Client: The target is an acylphosphatase from Tremellomycetes: MGNDLIHYKVTGEVQGVNFRYYTQKEGNKLGLRGWVRNERDSSVEGVAAGPADKVKEFRVYLQKGPSAATVEKLHLVSEKHDASEEEISKALGGGSKGYEVR

The starting binder is a nanobody: AVQLQASGGGFVQPGGSLRLSCAASGFESDSPDLGWFRQAPGKEREFVSAILEILQTTYYADSVKGRFTISRDNSKNTVYLQMNSLRAEDTATYYCARPVRFTVDGGRFTISFDVWGQGTQVTVSS

Computed backbone of the complex, before any changes:
């Protein structure tokens, strides 16, 4: 099975609660590549790429978030199954490092 | 409030070209994901093309692949649809929209949008 590539957005009380830090830790624990950042609309947004089962586990985490957060909804904005390494590299901005905060 | 403005439609002979523009405002991102749909009289809306800035990729419906090109101005909130080799079947009202869910599996697209611009008419006639 190939890699999944997702673009996600998390809404709720999700900024100012170390959401990005704990999301980075979870992404790296699952061996995913990607990034997470705060957005001006008070959401947390990011990209994740890796084996479909690990991306699925990551989505479950995002629906919960860290204990200080109140996640109202995980929006799966875009999803590509069996993404190529070229597609993943473009989504990461050329880097292939683990999971990072941006 | 999020706003999308499509423009650039017109009358053109078969084989001709037009360039549509979609100006986006009110988005939190400088480069939002955007797409184009069209609707001909008596037909359902049809996906045409999308540019996913976050994932850095583009998609095209089979009916326009090789003839249409979607692009973005890197310094502006504007997305273009360059339409070449136009055919009578391309006659439609073209809309730009923001995707809220875009799933690609093989060659299949599943797309939902939550924001629509006003359409621009493209008429291809001999």
């Amino acid at each position: 099975m190939g890699n999944d590539l997702i673009h996600y957005k998390v809404t709720g009380e999700v900024q100012g609660v170390n959401f990005r830090y704990y999301t980075q830790k979870e992404g790296n624990k699952l061996g995913l590549r990607g990034w997470v950042r705060n957005e001006r609309d008070s959401s947390v947004e990011g990209v994740a790429a890796g084996p479909a089962d690990k991306v699925k586990e990551f989505r479950v985490y995002l629906q919960k978030g860290p204990s200080a957060a109140t996640v109202e909804k995980l929006h799966l904005v875009s999803e590509k199954h069996d993404a190529s390494e070229e597609e993943i590299s473009k989504a990461l901005g050329g880097g292939s490092k683990g999971y990072e905060v941006r | 409030a999020v706003q999308l403005q499509a423009s650039g439609g017109g009358f053109v002979q078969p084989g001709g070209s037009l360039r549509l523009s979609c100006a986006a405002s009110g988005f939190e991102s400088d480069s939002p994901d955007l797409g184009w749909f069209r609707q001909a009289p008596g037909k359902e809306r049809e996906f045409v093309s999308a540019i996913l800035e976050i994932l850095q990729t583009t998609y095209y419906a089979d009916s326009v692949k090789g003839r249409f090109t979607i692009s973005r101005d890197n310094s502006k909130n504007t997305v273009y649809l360059q339409m070449n080799s136009l055919r009578a079947e391309d006659t439609a009202t073209y809309y730009c929209a923001r995707p809220v869910r875009f799933t690609v599996d093989g060659g299949r697209f599943t797309i939902s949008f939550d924001v629509w611009g006003q359409g621009t008419q493209v008429t291809v006639s001999s």

Where do they meet?

Consultant: Numbering each chain sequentially, the binder's CDR3 loop pairs backbone to backbone with the target strand from V77 to H81. CDR2 rests on target L5, H7, W35 and V47 and the helix carrying K90 and A91, while CDR1 reaches a target loop at R40 and D41. All structures and binding effects here are computed, and would need testing by experiment.

Client: The first step mutates L to N at position 55, F to Y at position 102 and V to D at position 104. What happens?

Consultant: Binder L55 sits against target L5, H7, V47 and A91, while binder F102 and V104 make the strand pairing. Predicted affinity falls sharply, and no reliable pose emerges. Losing two hydrophobic side chains may contribute, but the effects are mixed together.

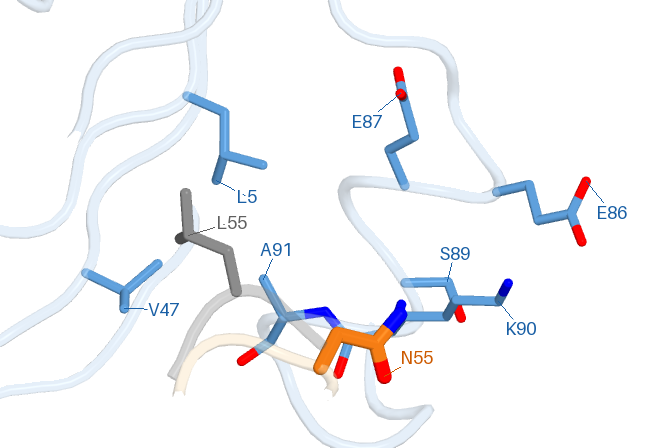
L to N at position 55 near target L5, V47 and A91, with the old side chain gray, the new one orange and target residues blue. Throughout, dashed lines are the polar contacts of just the one model drawn; the text follows the consensus of the predictions, so the two can differ.

Client: What about S to F at position 29, I to E at position 54 and D to E at position 105?

Consultant: Binder S29 grazes target R40, I54 lies on target H7 and W35, and D105 touches target H81. This ranks far worse, with no dependable placement. One plausible cost is putting a charge against those aromatic rings.

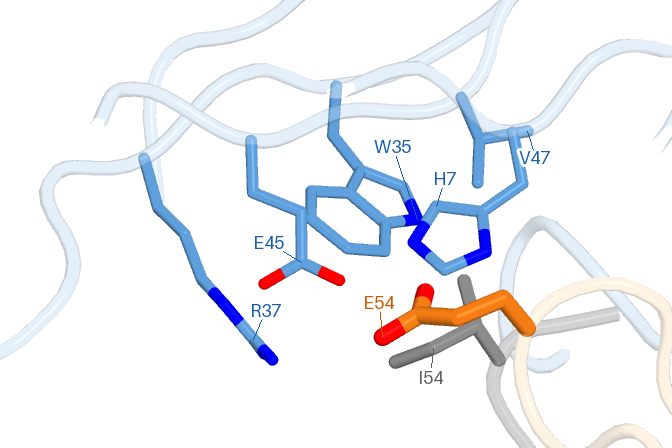
I to E at position 54, beside target H7, W35 and E45.

Client: And D to Y at position 30, R to K at position 101 and F to A at position 102?

Consultant: Binder D30 and R101 form salt bridges with target R40 and E79 respectively, and F102 leans on target S78. Computed binding goes down, and the pose is uncertain. Tyrosine cannot keep the first bridge and alanine gives up the ring, so either could matter.

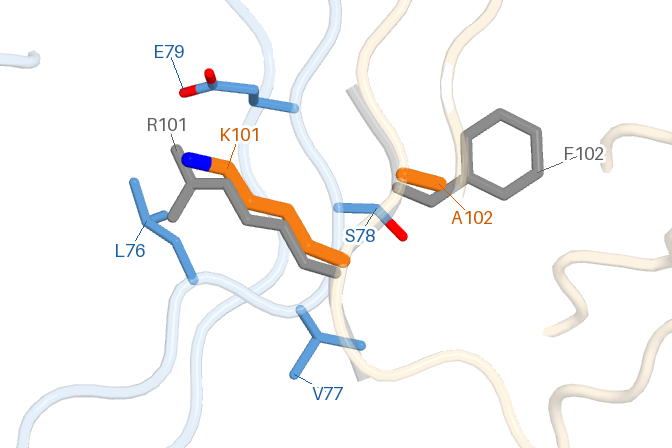
F to A at position 102 and R to K at position 101, along target L76 to E79.

Client: Next come I to N at position 54, F to S at position 102 and V to N at position 104.

Consultant: The original side chains meet target H7 and W35, S78, and K80 respectively. The variant is a much poorer predicted binder, with no settled pose. I suspect that small polar groups cannot replace so much nonpolar packing.

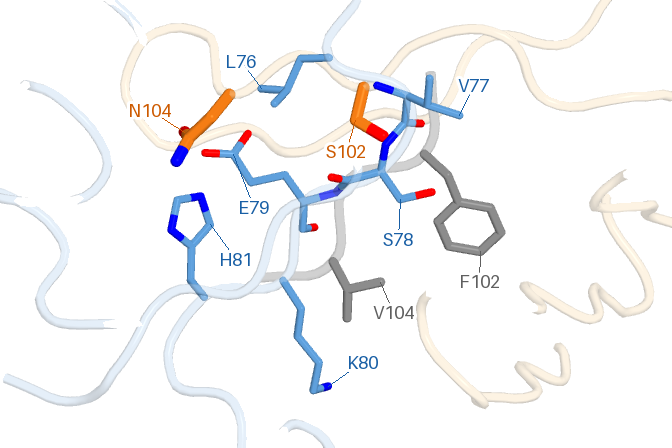
V to N at position 104 and F to S at position 102, along target V77 to H81.

Client: How does S to D at position 29 fare alone?

Consultant: The serine only brushes target R40. The mutation is expected to reduce affinity greatly, and leaves no trustworthy pose. An acid near arginine might look attractive, and the contacts do not explain the loss.

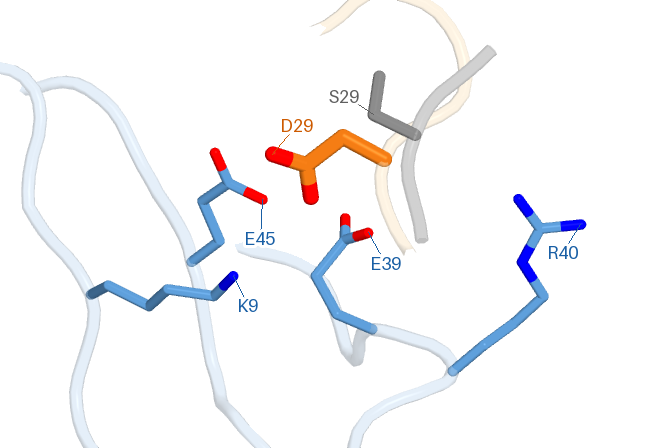
S to D at position 29, near target E39, R40 and E45.

Client: Take E to A at position 28, T to N at position 110 and S to P at position 112.

Consultant: Binder E28 has a backbone hydrogen bond to target R40 and lies against the similarly charged D41. The other two have no steady target contact. Predicted affinity drops steeply, without a clear pose. Proline restricts the backbone and might disturb CDR3, though that is untested alone.

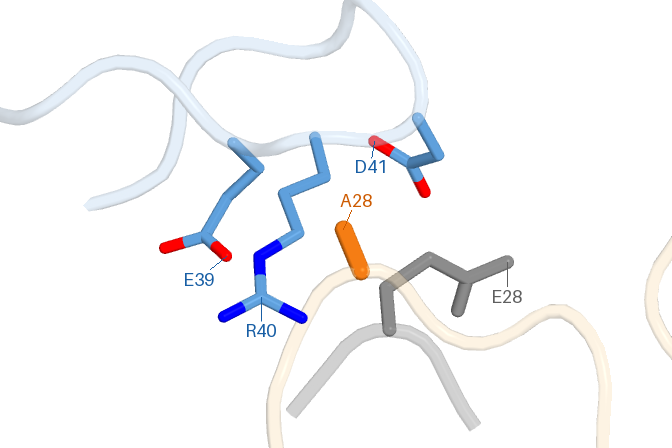
E to A at position 28, by target E39, R40 and D41.

Client: What of I to Q at position 54, L to I at position 55 and R to I at position 101?

Consultant: The CDR2 pair covers the patch around target H7, and binder R101 bridges to target E79. The design ranks far worse and cannot be placed reliably. Added polarity, altered branching and the lost charge are all possible causes.

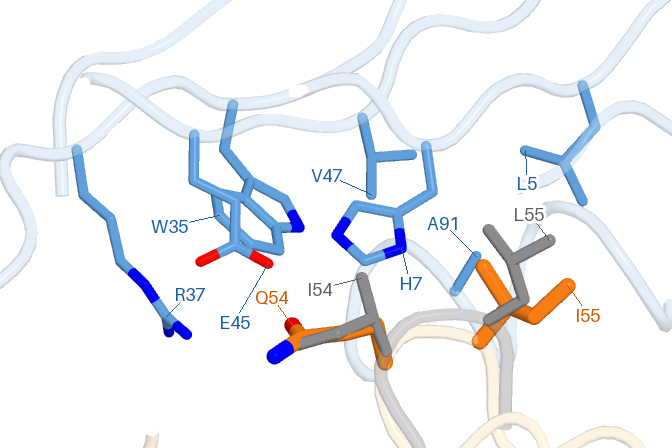
L to I at position 55 and I to Q at position 54, with target L5, H7, W35 and V47.

Client: Suppose the only mutation is F to Y at position 102.

Consultant: Binder F102 touches target S78, and its backbone bonds to target V77 and E79. Computed binding goes far down, with no convincing pose. The added hydroxyl may be hard to accommodate beside the paired strand. This mutation could by itself account for the first step's loss.

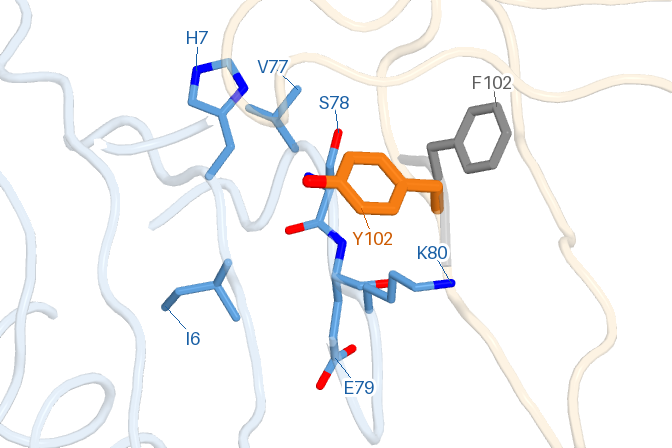
F to Y at position 102, beside target V77, S78 and E79.

Client: How about E to W at position 28, I to T at position 54 and V to W at position 100?

Consultant: Binder E28 meets the target's R40 loop, I54 meets target H7 and W35, and V100 skims target L76 and V77. This is a far poorer predicted binder, its placement unresolved. The tryptophans may crowd the interface, or threonine may cover the rings less well.

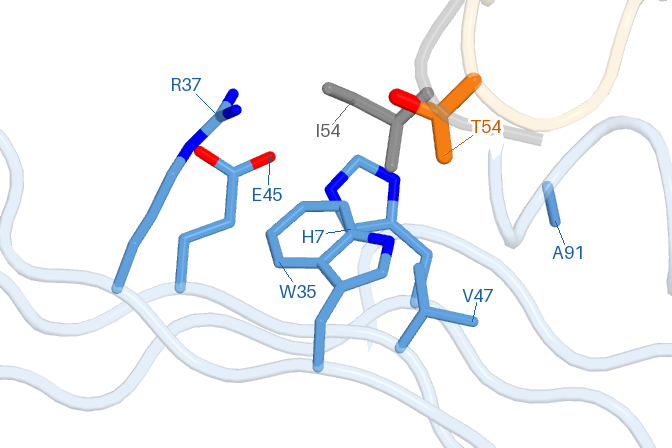
I to T at position 54, with target H7, W35 and V47.

Client: And D to L at position 33, I to W at position 54 and V to M at position 100?

Consultant: Binder D33 lightly touches target H7 and V77, and the other two sit as just described. Predicted affinity falls heavily, and no firm pose results. Tryptophan may be too bulky here, although I54 never changes alone.

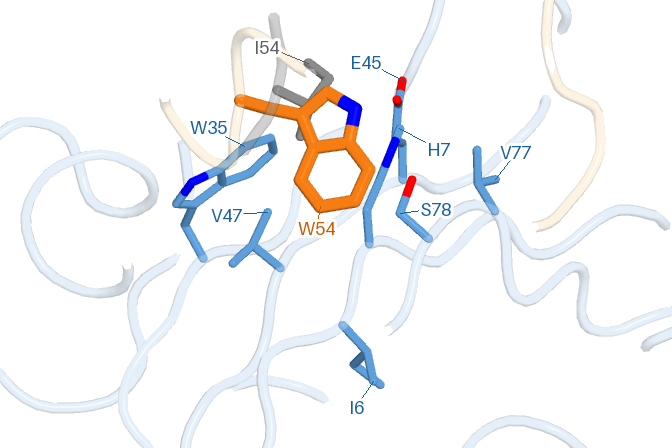
I to W at position 54, among target H7, W35 and V77.

Client: What does Q to W at position 56 do?

Consultant: The glutamine rests against K90 on the target helix. The variant ranks much worse and lacks a credible pose. A broad, rigid ring may fit badly where a slender, flexible chain lies.

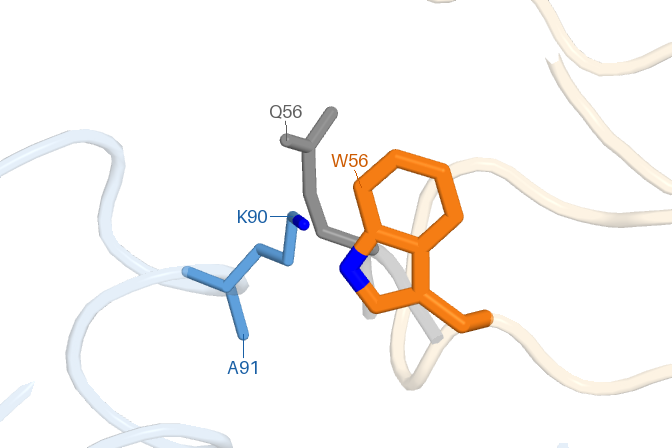
Q to W at position 56, next to target K90 and A91.

Client: And Q to R at position 56?

Consultant: It replaces the same glutamine against target K90. Predicted affinity rises, and this becomes the current lead. Binder R56 touches both target K90 and A91, while binder T103 gains packing and a hydrogen bond with target E79. Arginine's long, flexible chain probably follows the helix better than glutamine or tryptophan, despite the like charge of target R102 nearby.

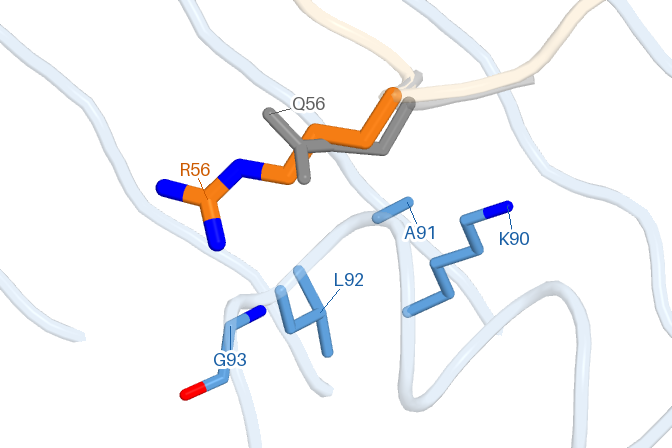
Q to R at position 56, alongside target K90 to G93.

Client: With R56 kept, the next step is D to N at position 33, V to K at position 100 and D to R at position 105.

Consultant: The first two have glancing contacts around target V77. Binder D105 touches target H81, close to the target's negative D82. Computed binding goes up, so all three join the current lead. Binder R105 keeps the H81 contact and adds a hydrogen bond to it, while N33 and K100 remain marginal contacts. That bond and relief of charge repulsion are likely contributors, but no mutation is isolated.

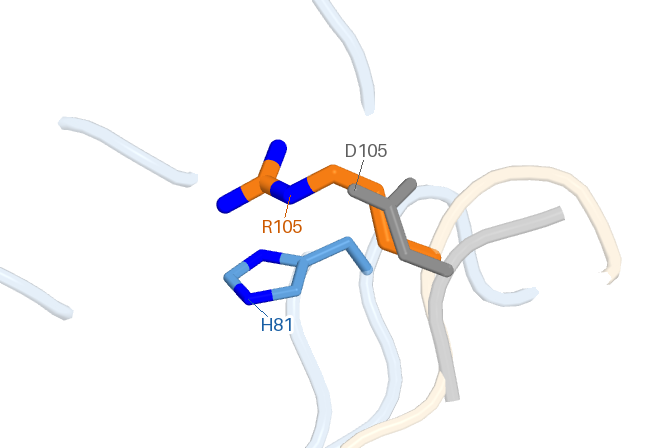
D to R at position 105, with target H81.

Client: From there, what about E to A at position 28, S to N at position 31 and I to P at position 111?

Consultant: Binder E28 lies against target D41, and the others have no lasting contact. The combination is expected to reduce affinity substantially. A28 just grazes target R40, N31 and P111 still lack steady contacts, and binder D30 now sits near the like charge of target E39. Lost packing, that repulsion or proline's effect on CDR3 could be responsible.

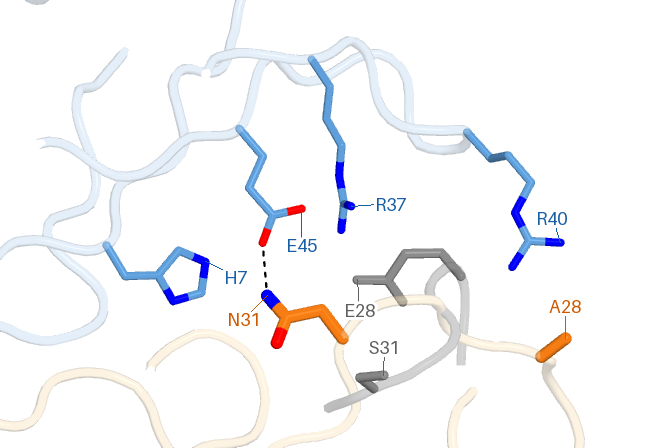
E to A at position 28 and S to N at position 31, with target R37, R40 and E45.

Client: Consider E to R at position 28, Y to S at position 59 and R to M at position 105.

Consultant: Binder E28 adjoins target D41, Y59 brushes target K80, and R105 bonds to target H81. The result ranks far below the current lead, with no secure pose. Methionine cannot reproduce arginine's side-chain hydrogen bonding, which might outweigh any new attraction to target D41.

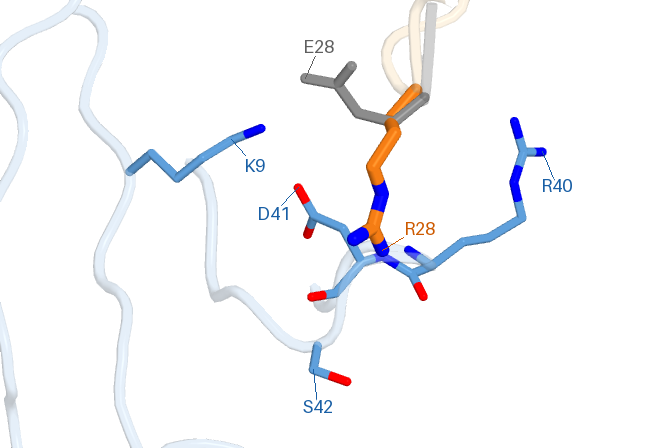
E to R at position 28, near target R40, D41 and S42.

Client: What follows from S to H at position 29, L to D at position 55 and R to H at position 101?

Consultant: Binder S29 skims target E39 and R40, L55 covers the patch around target L5 and V47, and R101 contacts target L76 and E79. Predicted affinity falls a long way. The nanobody takes a different pose, with D55 forming a salt bridge to target K73, H101 against target K80 and H29 without a steady partner. A charge probably suits leucine's largely nonpolar patch poorly, and a new salt bridge elsewhere need not compensate.

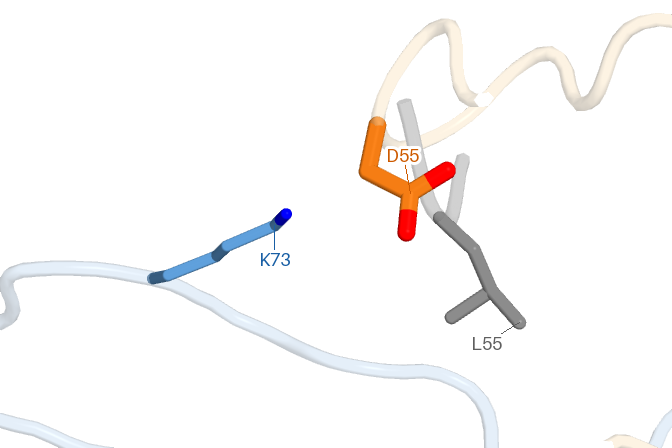
L to D at position 55, with target K73.

Client: And P to Y at position 32, T to A at position 57 and R to T at position 101?

Consultant: The first two have no steady target contact. Binder R101 touches target L76 and bridges to E79, but also approaches the target's positive R59. This is a better predicted binder, and all three mutations are kept. Y32 and A57 still lack steady contacts, and T101 only grazes target H75, L76 and V77. Binder K100 gains a backbone hydrogen bond to target H75, though near the like charge of K73, and binder L55 takes over from F102 against target S78. Less repulsion from target R59 and a small loop adjustment may offset the lost bridge, but the credit cannot be divided.

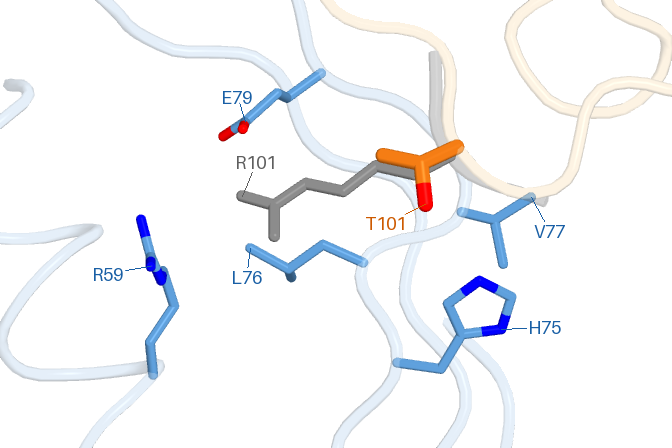
R to T at position 101, with target R59, H75, L76 and E79.

Client: Which design comes out best overall?

Consultant: The current lead, which ranks far better than the start and has a confidently predicted interface. It carries Y32, N33, R56, A57, K100, T101 and R105: AVQLQASGGGFVQPGGSLRLSCAASGFESDSYNLGWFRQAPGKEREFVSAILEILRATYYADSVKGRFTISRDNSKNTVYLQMNSLRAEDTATYYCARPKTFTVRGGRFTISFDVWGQGTQVTVSS

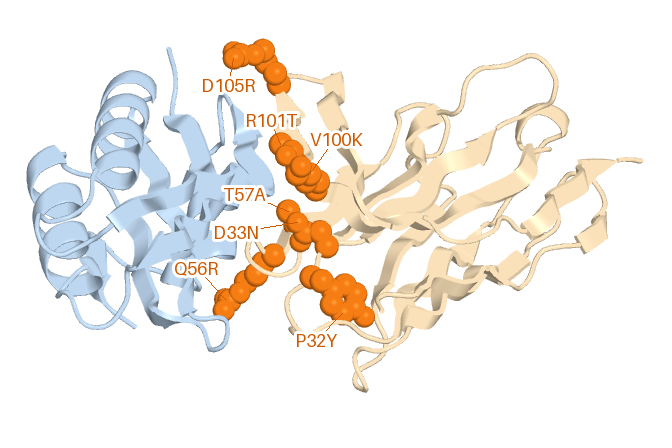
The whole final complex, with the target pale blue, the binder pale orange and side chains that differ from the start as orange spheres.

Client: So what does this target want from a binder?

Consultant: The predictions favor a CDR3 that pairs with target V77, E79 and H81 through the backbone of binder F102 and V104, supported by hydrogen bonds from binder K100, T103 and R105. They also favor medium-sized hydrophobic side chains at binder positions 54 and 55, covering target L5, H7, W35 and V47, although that evidence comes from combined mutations. Flexible arginine suits position 56 against the target helix, and appears to suit position 105 beside target H81. The salt bridge from position 101 is dispensable in the final setting.

The clearest things to avoid in the binder are tyrosine at 102, tryptophan at 56 and aspartate at 29, each of which sharply lowers predicted affinity alone. With less certainty, avoid polar or charged replacements at 54, 55 and 104, and prolines late in CDR3.